# A three-helix minibinder on a Bacilli topoisomerase

The starting design was a 65-residue minibinder that set its three helices against a mostly helical patch of a topoisomerase from Bacilli. All structures and binding outcomes here are computed predictions, with no experimental measurements behind them.

Target sequence: MTDEKFTKDQNIMFNTLYAIDVNQVSEKKNKLTYLSWAWAWAEVSKRSSSISYEIERNKETGLPYLYDEKTGYMVFTKVTIEGVTHEMWLPVMDSSNKAMRADSYTYKVKEYKDKKWTGGYEDRHVEGATMFDINKTIMRCLVKNLAMFGLGLYIFAGEDMPEDVSMLELASERSKTIFLNTIKVIAEENNTEYEKALELLTDTAKITADDFKWTKGDLGLLKRGVSWLKEQLVINQKENEADAK

Starting binder: PSDFEKATARMMKLASKYANQKLTKKKKRQLRKARKALEKEMAKAEGNGDDDIDWLLEQFGIDLN

Folding the sequences together gives this model.
Amino acid sequence: MTDEKFTKDQNIMFNTLYAIDVNQVSEKKNKLTYLSWAWAWAEVSKRSSSISYEIERNKETGLPYLYDEKTGYMVFTKVTIEGVTHEMWLPVMDSSNKAMRADSYTYKVKEYKDKKWTGGYEDRHVEGATMFDINKTIMRCLVKNLAMFGLGLYIFAGEDMPEDVSMLELASERSKTIFLNTIKVIAEENNTEYEKALELLTDTAKITADDFKWTKGDLGLLKRGVSWLKEQLVINQKENEADAK
Amino acid sequence: PSDFEKATARMMKLASKYANQKLTKKKKRQLRKARKALEKEMAKAEGNGDDDIDWLLEQFGIDLN
Repeated sequence: MTDEKFTKDQNIMFNTLYAIDVNQVSEKKNKLTYLSWAWAWAEVSKRSSSISYEIERNKETGLPYLYDEKTGYMVFTKVTIEGVTHEMWLPVMDSSNKAMRADSYTYKVKEYKDKKWTGGYEDRHVEGATMFDINKTIMRCLVKNLAMFGLGLYIFAGEDMPEDVSMLELASERSKTIFLNTIKVIAEENNTEYEKALELLTDTAKITADDFKWTKGDLGLLKRGVSWLKEQLVINQKENEADAK
Repeated sequence: PSDFEKATARMMKLASKYANQKLTKKKKRQLRKARKALEKEMAKAEGNGDDDIDWLLEQFGIDLN
């Protein structure tokens, strides 16, 4: 496999994973975004020829974390997909985003009543971490690690979600018209029938050719695939010219 | 054809004509005018059509900045 082909195959995989709408399976809690690790692992595994992960372990204890008295617990994962490895790490935090330590501790926050500061303070408690907290953090780290390959990356980057955040909402007719007319022009420029160009794109994306059924998510996926379509149409045009000779 | 269809056809014609070219001030002005007309028509049916037009221009290698 040449370096150019290897890079091209990785770009296709990343774009495929990035295009998956994860909004239906994600949730926010305490300003953190969560995606089911089991769902994420299944989706990537179905779309890759090989996948593995590793959890970094303390060399002396074998425990699946590093610990520092001042900064708390840290967990590290590595994910390898088709020969590419990405590393991720996360700190272990409680539900209020406070670093957990081996022992519980307290800290002071301003006391509010009816949304007004009382002028006083109250204690808040952080529990000492357990292996349950460590395991939870490892699984969350794994999900972010998979996102580095494209899956759900947009929800972790804090960027605006696609206009249609529901896979069931139909795409607007005017947005579809702009898209379809663009495909028509691209097909014409490459001496390809419009219907053939569109079917090549929709078949590859596993989206119906019946545009009246397209959701906002479907249209977004199709739009992201047009760079790939242009490449395929150039290849097809060269083959047709060679055959005509 | 509707005002939306006319604006779409004009935008497509200019985008195809100027695809992947170095744009003069005159060409940019033509493209911006066509973009504004299409934006107006998109807004009549939807609240925001800017993403669709940005995507369209990207497909033809057009940068209006």

The binder lay along the target helix running from Arg174 to Glu189, which offered Ile178, Thr182 and Val185 as a largely nonpolar strip. Binder helix 1 followed it with Phe4, Thr8, Met12 and Ser16, while helix 2 gathered Glu41, Met42 and Ala45 around target Arg174. Helix 3 put Leu56 and Phe60 on the strip, and its Asp52, Trp55 and Gln59 reached across to target Lys223, Val226 and Lys230. Each trial was made on the best design so far, called the parent, and compared with it.

## The two ends of the site

In trial 1, with F4A + E46D, predicted binding got worse. Binder Phe4 had rested against target Arg174 and Thr177, whereas alanine only grazed Arg174. At binder position 46, a packing contact with target Ser172 became a hydrogen bond. Loss of the aromatic ring seemed the likelier cost, though this trial could not separate the changes, and neither was kept.

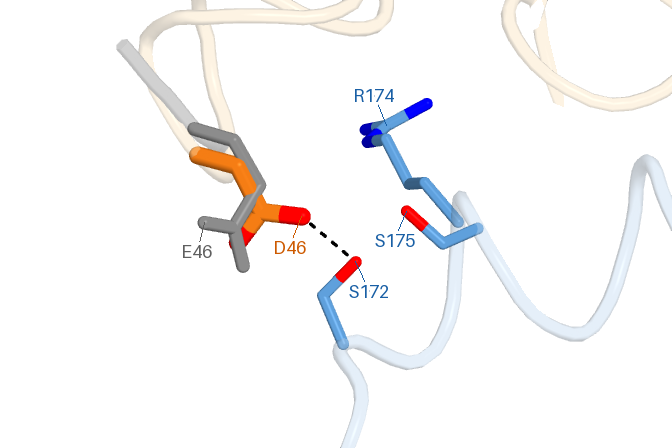
E46D beside target Ser172, Arg174 and Ser175, with the old side chain in gray, the new one in orange and target residues in blue. These views use one predicted model apiece and draw its polar contacts as dashes; some don't hold up in repeat predictions, and the text doesn't count them.

In trial 2, S16E + Q59Y was very harmful to modelled binding. In the parent, Ser16 hydrogen-bonded to target Glu189, and Gln59 lay against target Thr182 and Val226, with a backbone hydrogen bond to Lys230. The variant could not be placed reliably, so there were no new contacts to read. Repulsion between glutamates and crowding by the tyrosine were both plausible, and the pair was dropped.

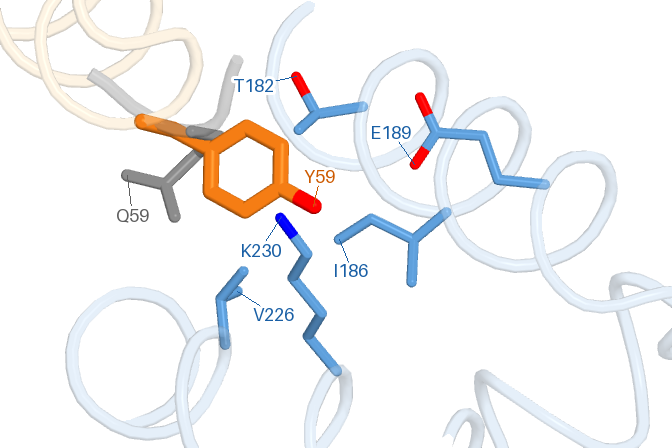
Q59Y among target Thr182, Ile186, Glu189, Val226 and Lys230.

## The central nonpolar strip

Trial 3, L56F, brought a steep decline from the parent in predicted affinity. Binder Leu56 had sat on target Ile178, in the middle of the interface, and with phenylalanine no trustworthy arrangement of the complex emerged. The space probably could not take a larger, rigid ring. Leucine stayed.

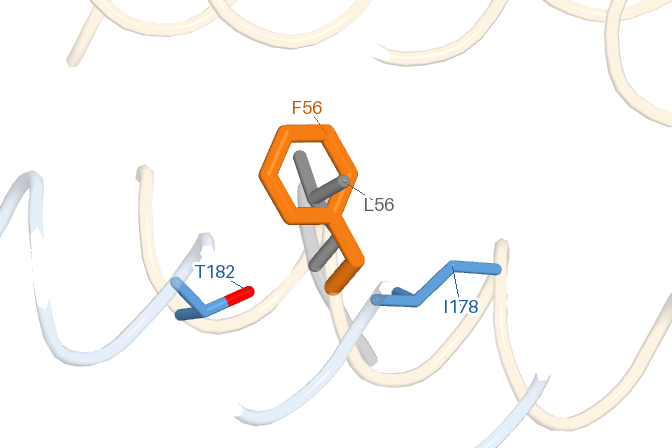
L56F with target Ile178 and Thr182.

After M12L, in trial 4, the binder was predicted to hold the target more tightly than the parent did. Binder Met12 had touched target Ile178, Asn181, Thr182 and Val185, and leucine kept all but Ile178. That residue was picked up by binder Phe4 and Thr8, the latter letting go of Asn181. Leucine has less flexibility to lose on binding than methionine, and its shape may have let helix 1 settle better on the strip. This variant became the parent.

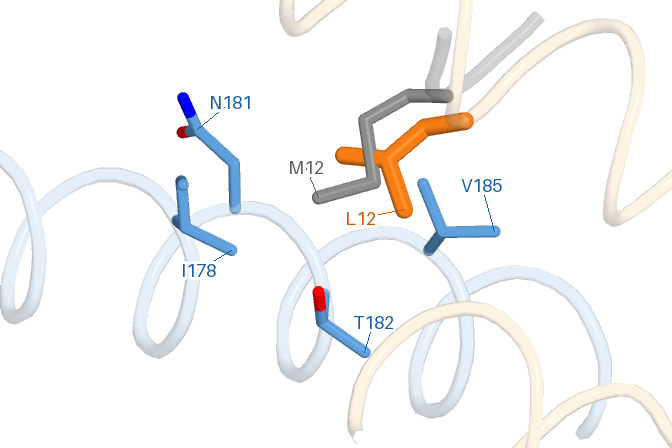
M12L facing target Ile178, Asn181, Thr182 and Val185.

## Around target Arg174 and Glu189

When E41W was introduced in trial 5, computed binding was essentially unchanged. Binder Glu41 made a backbone hydrogen bond to target Arg174, and tryptophan made the same one. A main-chain contact can survive a very different side chain, which probably explained the tolerance. The parent kept its glutamate.

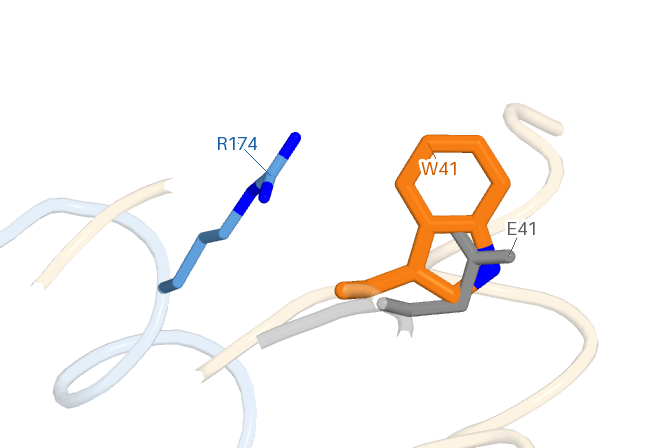
E41W next to target Arg174.

When it came to F60K, in trial 6, predicted binding got worse. Binder Phe60 had covered target Thr182 and Val185; lysine left them and formed a salt bridge with Glu189, while binder Thr8 regained target Asn181. An ion pair competing with water was apparently poor payment for uncovering part of the strip, and the change was set aside.

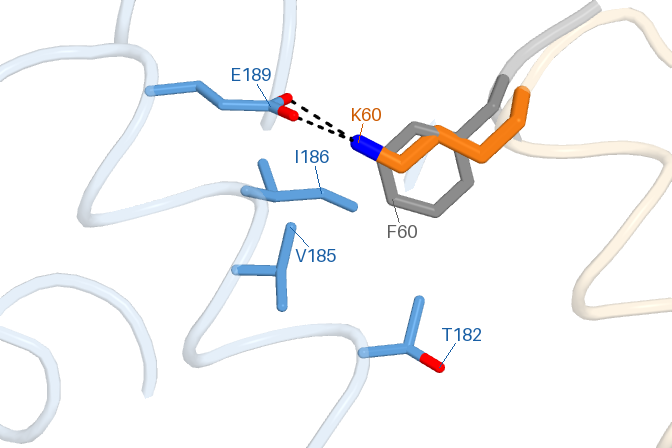
F60K with target Thr182, Val185, Ile186 and Glu189.

In trial 7, S16T was inconsequential for modelled binding. The binder's serine had hydrogen-bonded to target Glu189, whereas threonine only brushed Val185 and Glu189. Either that bond was worth little or the added methyl group made up for it. Ser16 remained in the parent.

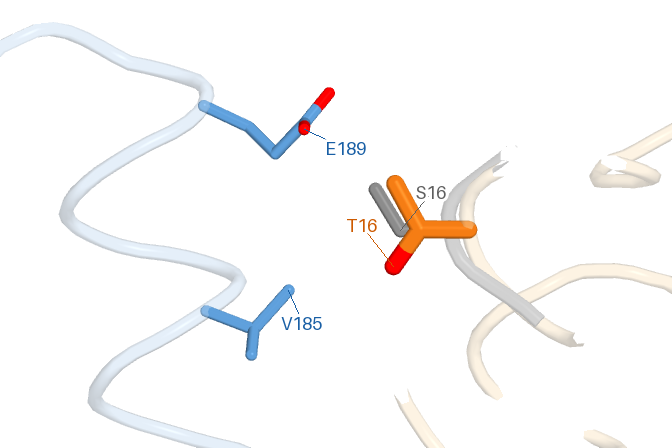
S16T near target Val185 and Glu189.

## Helix 3 against target Lys223

For W55Y, trial 8, the affinity prediction was a decline from the parent. Binder Trp55 spanned target Phe179, Thr182, Lys223 and Val226 and hydrogen-bonded to the backbone of Lys223. Tyrosine preserved all of this except the contact with Thr182. The smaller ring seemed to fill the space between the target's helices less completely, and tryptophan was retained.

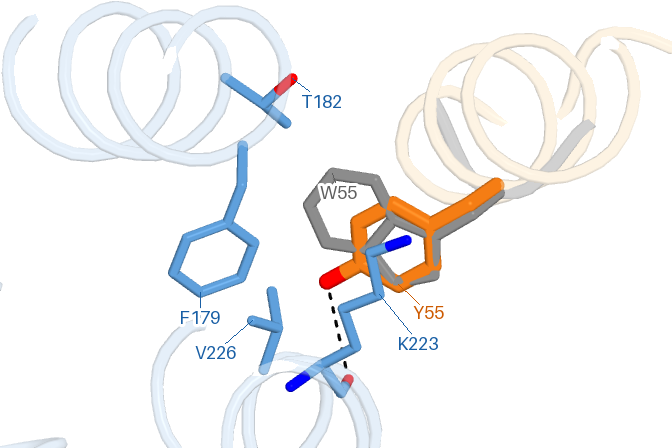
W55Y among target Phe179, Thr182, Lys223 and Val226.

After L12V + D52L, in trial 9, the binder was expected to hold on far more loosely than the parent. Valine at binder position 12 no longer reached target Thr182. Leucine at 52 stayed against target Ser175, Ile178 and Lys223 but could make neither the aspartate's hydrogen bond to Ser175 nor its salt bridge with Lys223. Elsewhere, binder Leu56 lost Ile178 and Thr8 gained Asn181. Both the shorter reach and the missing polar bonds could have contributed, and the pair was discarded.

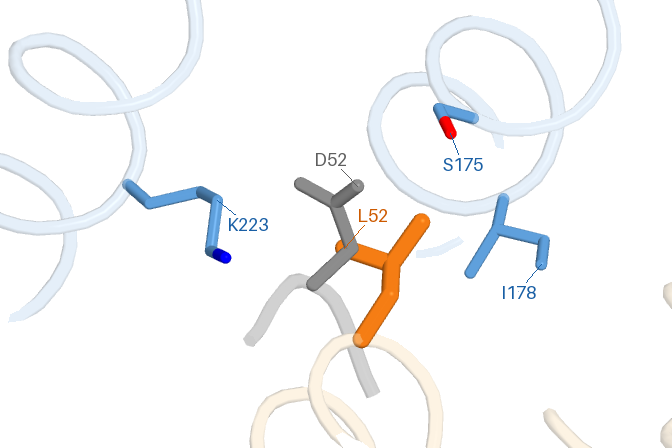
D52L with target Ser175, Ile178 and Lys223.

## The Arg174 rim and the binder's outer surface

Putting K44W into the parent in trial 10 weakened predicted binding. Binder Lys44 had only skimmed target Arg174, and tryptophan found no lasting contact with the target. Binder Glu41 actually gained a salt bridge with Arg174, so the contacts did not explain the decline. Lys44 was kept.

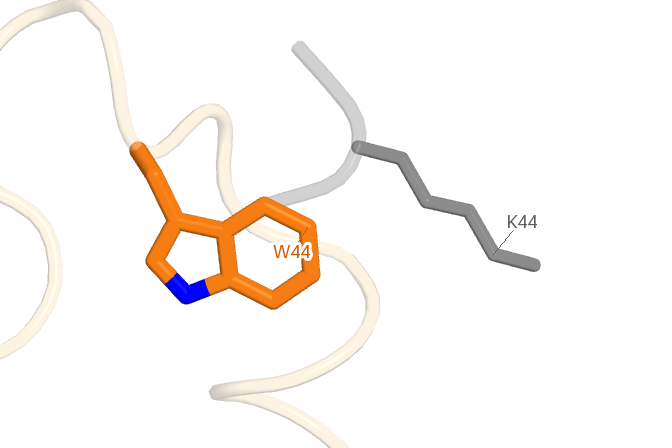
K44W, with the old binder laid onto the new pose and no target residue close enough to be drawn.

With F4W, in trial 11, computed binding got much worse. The parent's Phe4 lay against target Arg174, Thr177 and Ile178; tryptophan held the first two but lost Ile178. The bulkier ring perhaps could not sit as close to the strip, although the visible loss was modest for so large an effect. The parent stood.

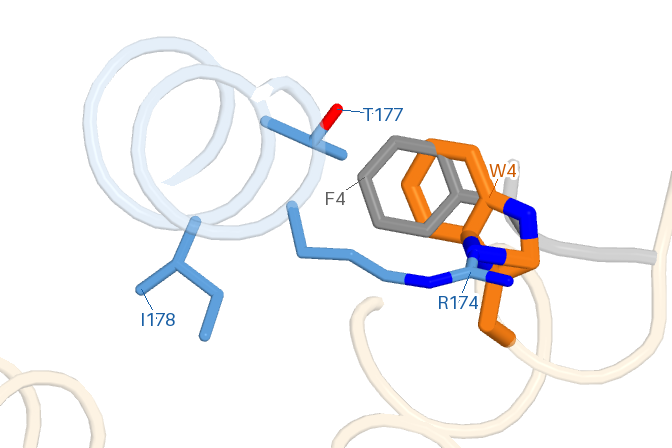
F4W beside target Arg174, Thr177 and Ile178.

In trial 12, D50K + D51E was beneficial for predicted binding. Neither position on binder helix 3 touched the target consistently before or after, and the only new contact was between binder Thr8 and target Asn181. Breaking up a run of aspartates with residues that favor a helix may have steadied the segment carrying Asp52. The contacts could not establish that, however, or say which change mattered. Both were carried forward alongside M12L.

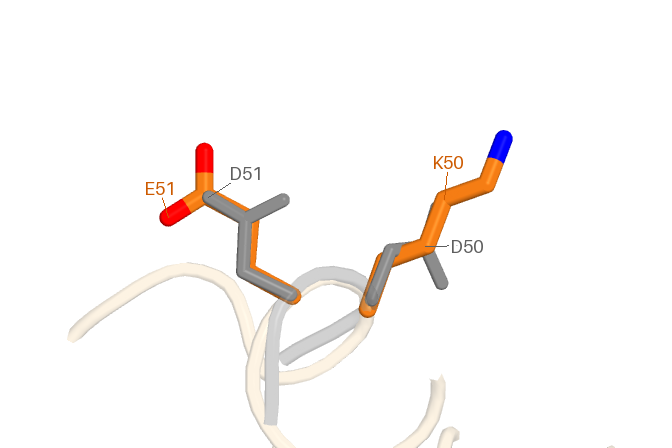
D50K + D51E on the binder, with no target residue near enough to be drawn.

## Between target Thr182 and Val226

Trial 13, W55Q, registered a large decline from the new parent in modelled affinity. Glutamine still touched and hydrogen-bonded to target Lys223, but gave up the tryptophan's contacts with Phe179, Thr182 and Val226. Its binder neighbors suffered too, Leu56 losing target Ile178 and Gln59 losing Thr182. Together with the milder cost of tyrosine, this suggested that a broad aromatic surface here seated much of helix 3. Trp55 stayed.

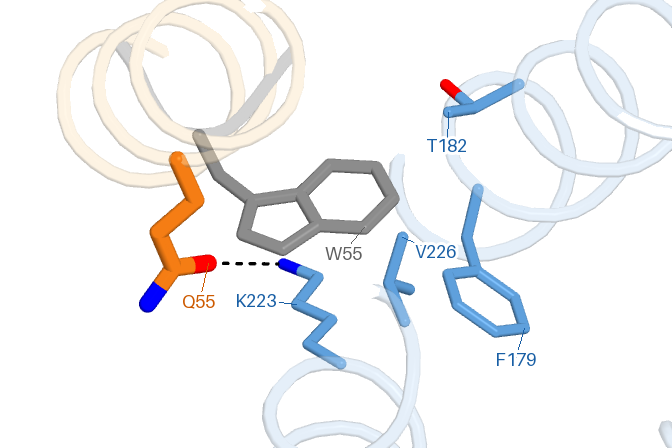
W55Q with target Phe179, Thr182, Lys223 and Val226.

After Q59Y alone, in trial 14, the predicted grip was far looser than the parent's. Tyrosine kept target Val226 and reached Ile186, but lost Thr182 and the backbone hydrogen bond to Lys230. Binder Leu56 also came off target Ile178, as though the ring had displaced helix 3. The change was rejected, and it may have been enough to account for trial 2.

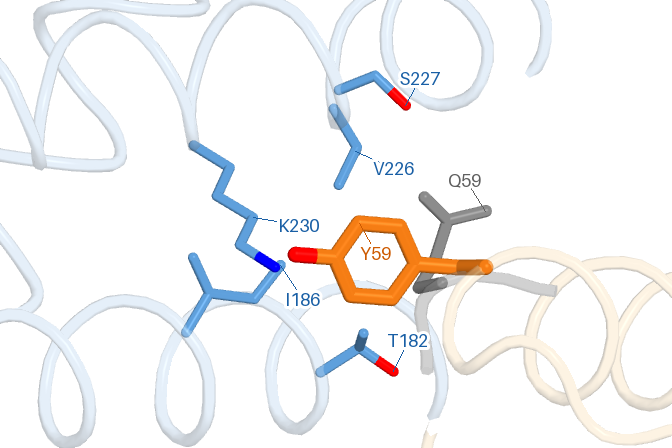
Q59Y near target Thr182, Ile186, Val226, Ser227 and Lys230.

## The contact faces of helices 1 and 2

When L12M + S16T was introduced in trial 15, computed binding was weakened. Methionine touched target Asn181, Thr182 and Val185 just as leucine had, threonine exchanged the hydrogen bond to target Glu189 for packing against Val185, and binder Thr8 lost Asn181. Since S16T alone had been neutral and M12L favorable, the return to methionine was the likelier cause. Neither change was kept.

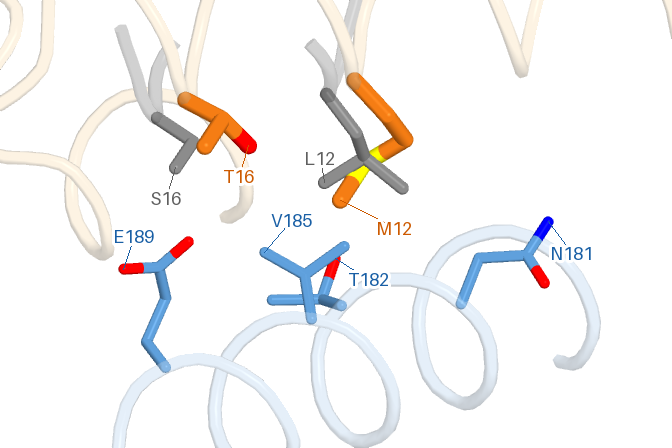
L12M + S16T along target Asn181, Thr182, Val185 and Glu189.

As for L38W, in trial 16, predicted binding got much worse. Binder Leu38 made only glancing contact with target Ile178, yet with tryptophan the complex could no longer be modelled with confidence. The large ring may have crowded the interface or disturbed the binder's own core. Leucine was retained.

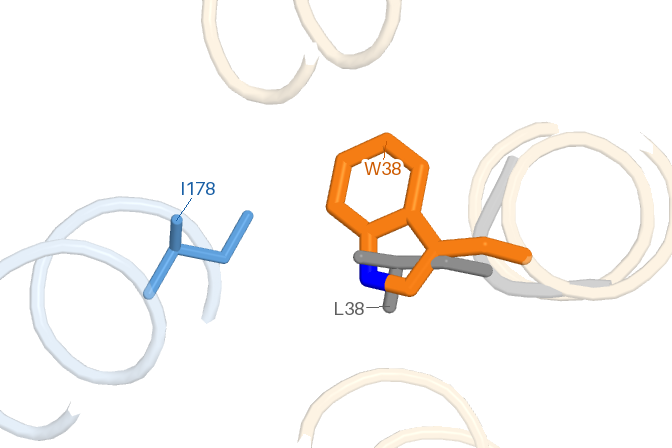
L38W next to target Ile178.

In trial 17, E46D benefited modelled binding. Glutamate and aspartate at this binder position both made only marginal contact with Ser172, in a target loop, so the contacts offered no clear reason for the gain. The result did point to F4A as the costly change in trial 1, although the parent then had been different. Asp46 was carried forward.

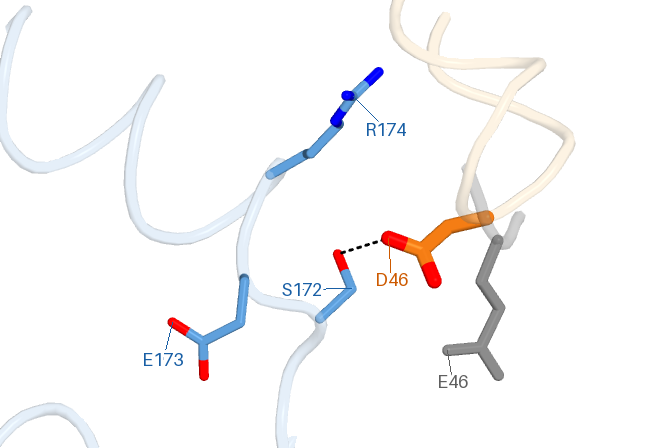
E46D near target Ser172, Glu173 and Arg174.

For M42Q + D46E, trial 18, predicted affinity fell far below the parent's. Binder Met42 had pressed against target Arg174 and Ile178, whereas glutamine merely brushed them and Ser175. Glu46 had no persistent target contact, and binder Thr8 lost Asn181. Undoing E46D presumably cost something, and a polar amide beside Ile178 probably added to it, but M42Q was never tested alone. The pair was dropped.

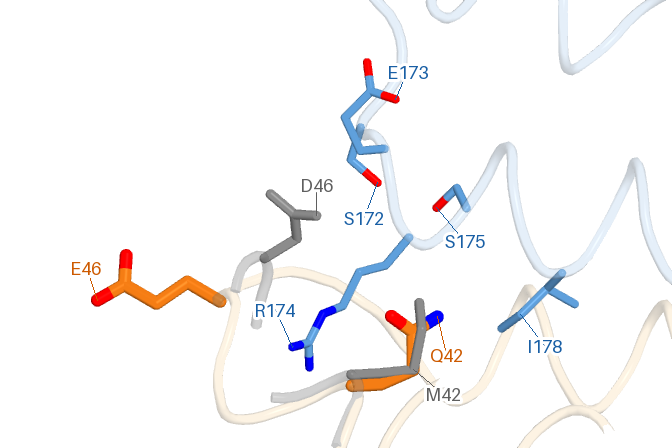
M42Q + D46E with target Ser172, Glu173, Arg174, Ser175 and Ile178.

## The whole interface

The best design was that of trial 17, carrying M12L + E46D + D50K + D51E. It ranked far above the start in predicted binding, and its interface was modelled with confidence.

Final binder: PSDFEKATARMLKLASKYANQKLTKKKKRQLRKARKALEKEMAKADGNGKEDIDWLLEQFGIDLN

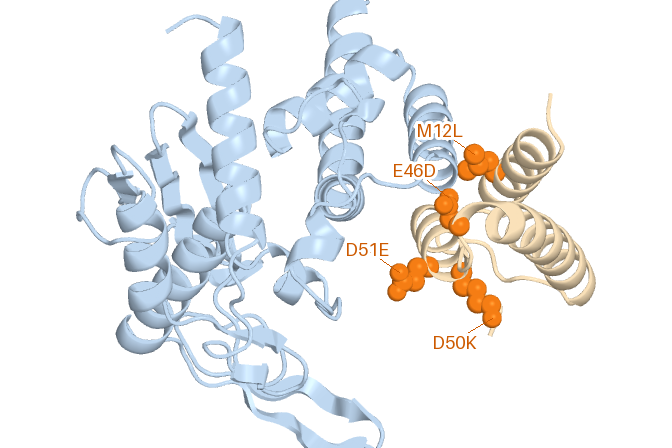
The final complex, with the target in pale blue, the binder in pale orange and the side chains that differ from the start as orange spheres.

For this target, the predictions favored closely fitted nonpolar side chains over Ile178, Thr182 and Val185. On the binder, that meant phenylalanine at 4 and 60, leucine at 12, 38 and 56, and probably methionine at 42. Toward target Lys223, Val226 and Lys230, they favored the full ring of Trp55, the slim polar side chain of Gln59, and probably Asp52 for its hydrogen bond and salt bridge. At the margins, Asp46 and the Lys50 and Glu51 pair were preferred despite little or no direct contact, while position 41 tolerated tryptophan and position 16 threonine.

The predictions argued against larger aromatic side chains at binder positions 4, 38, 44, 56 and 59, against shrinking Trp55 or, most likely, Phe4, and against trading the nonpolar cover of Phe60 for a salt bridge.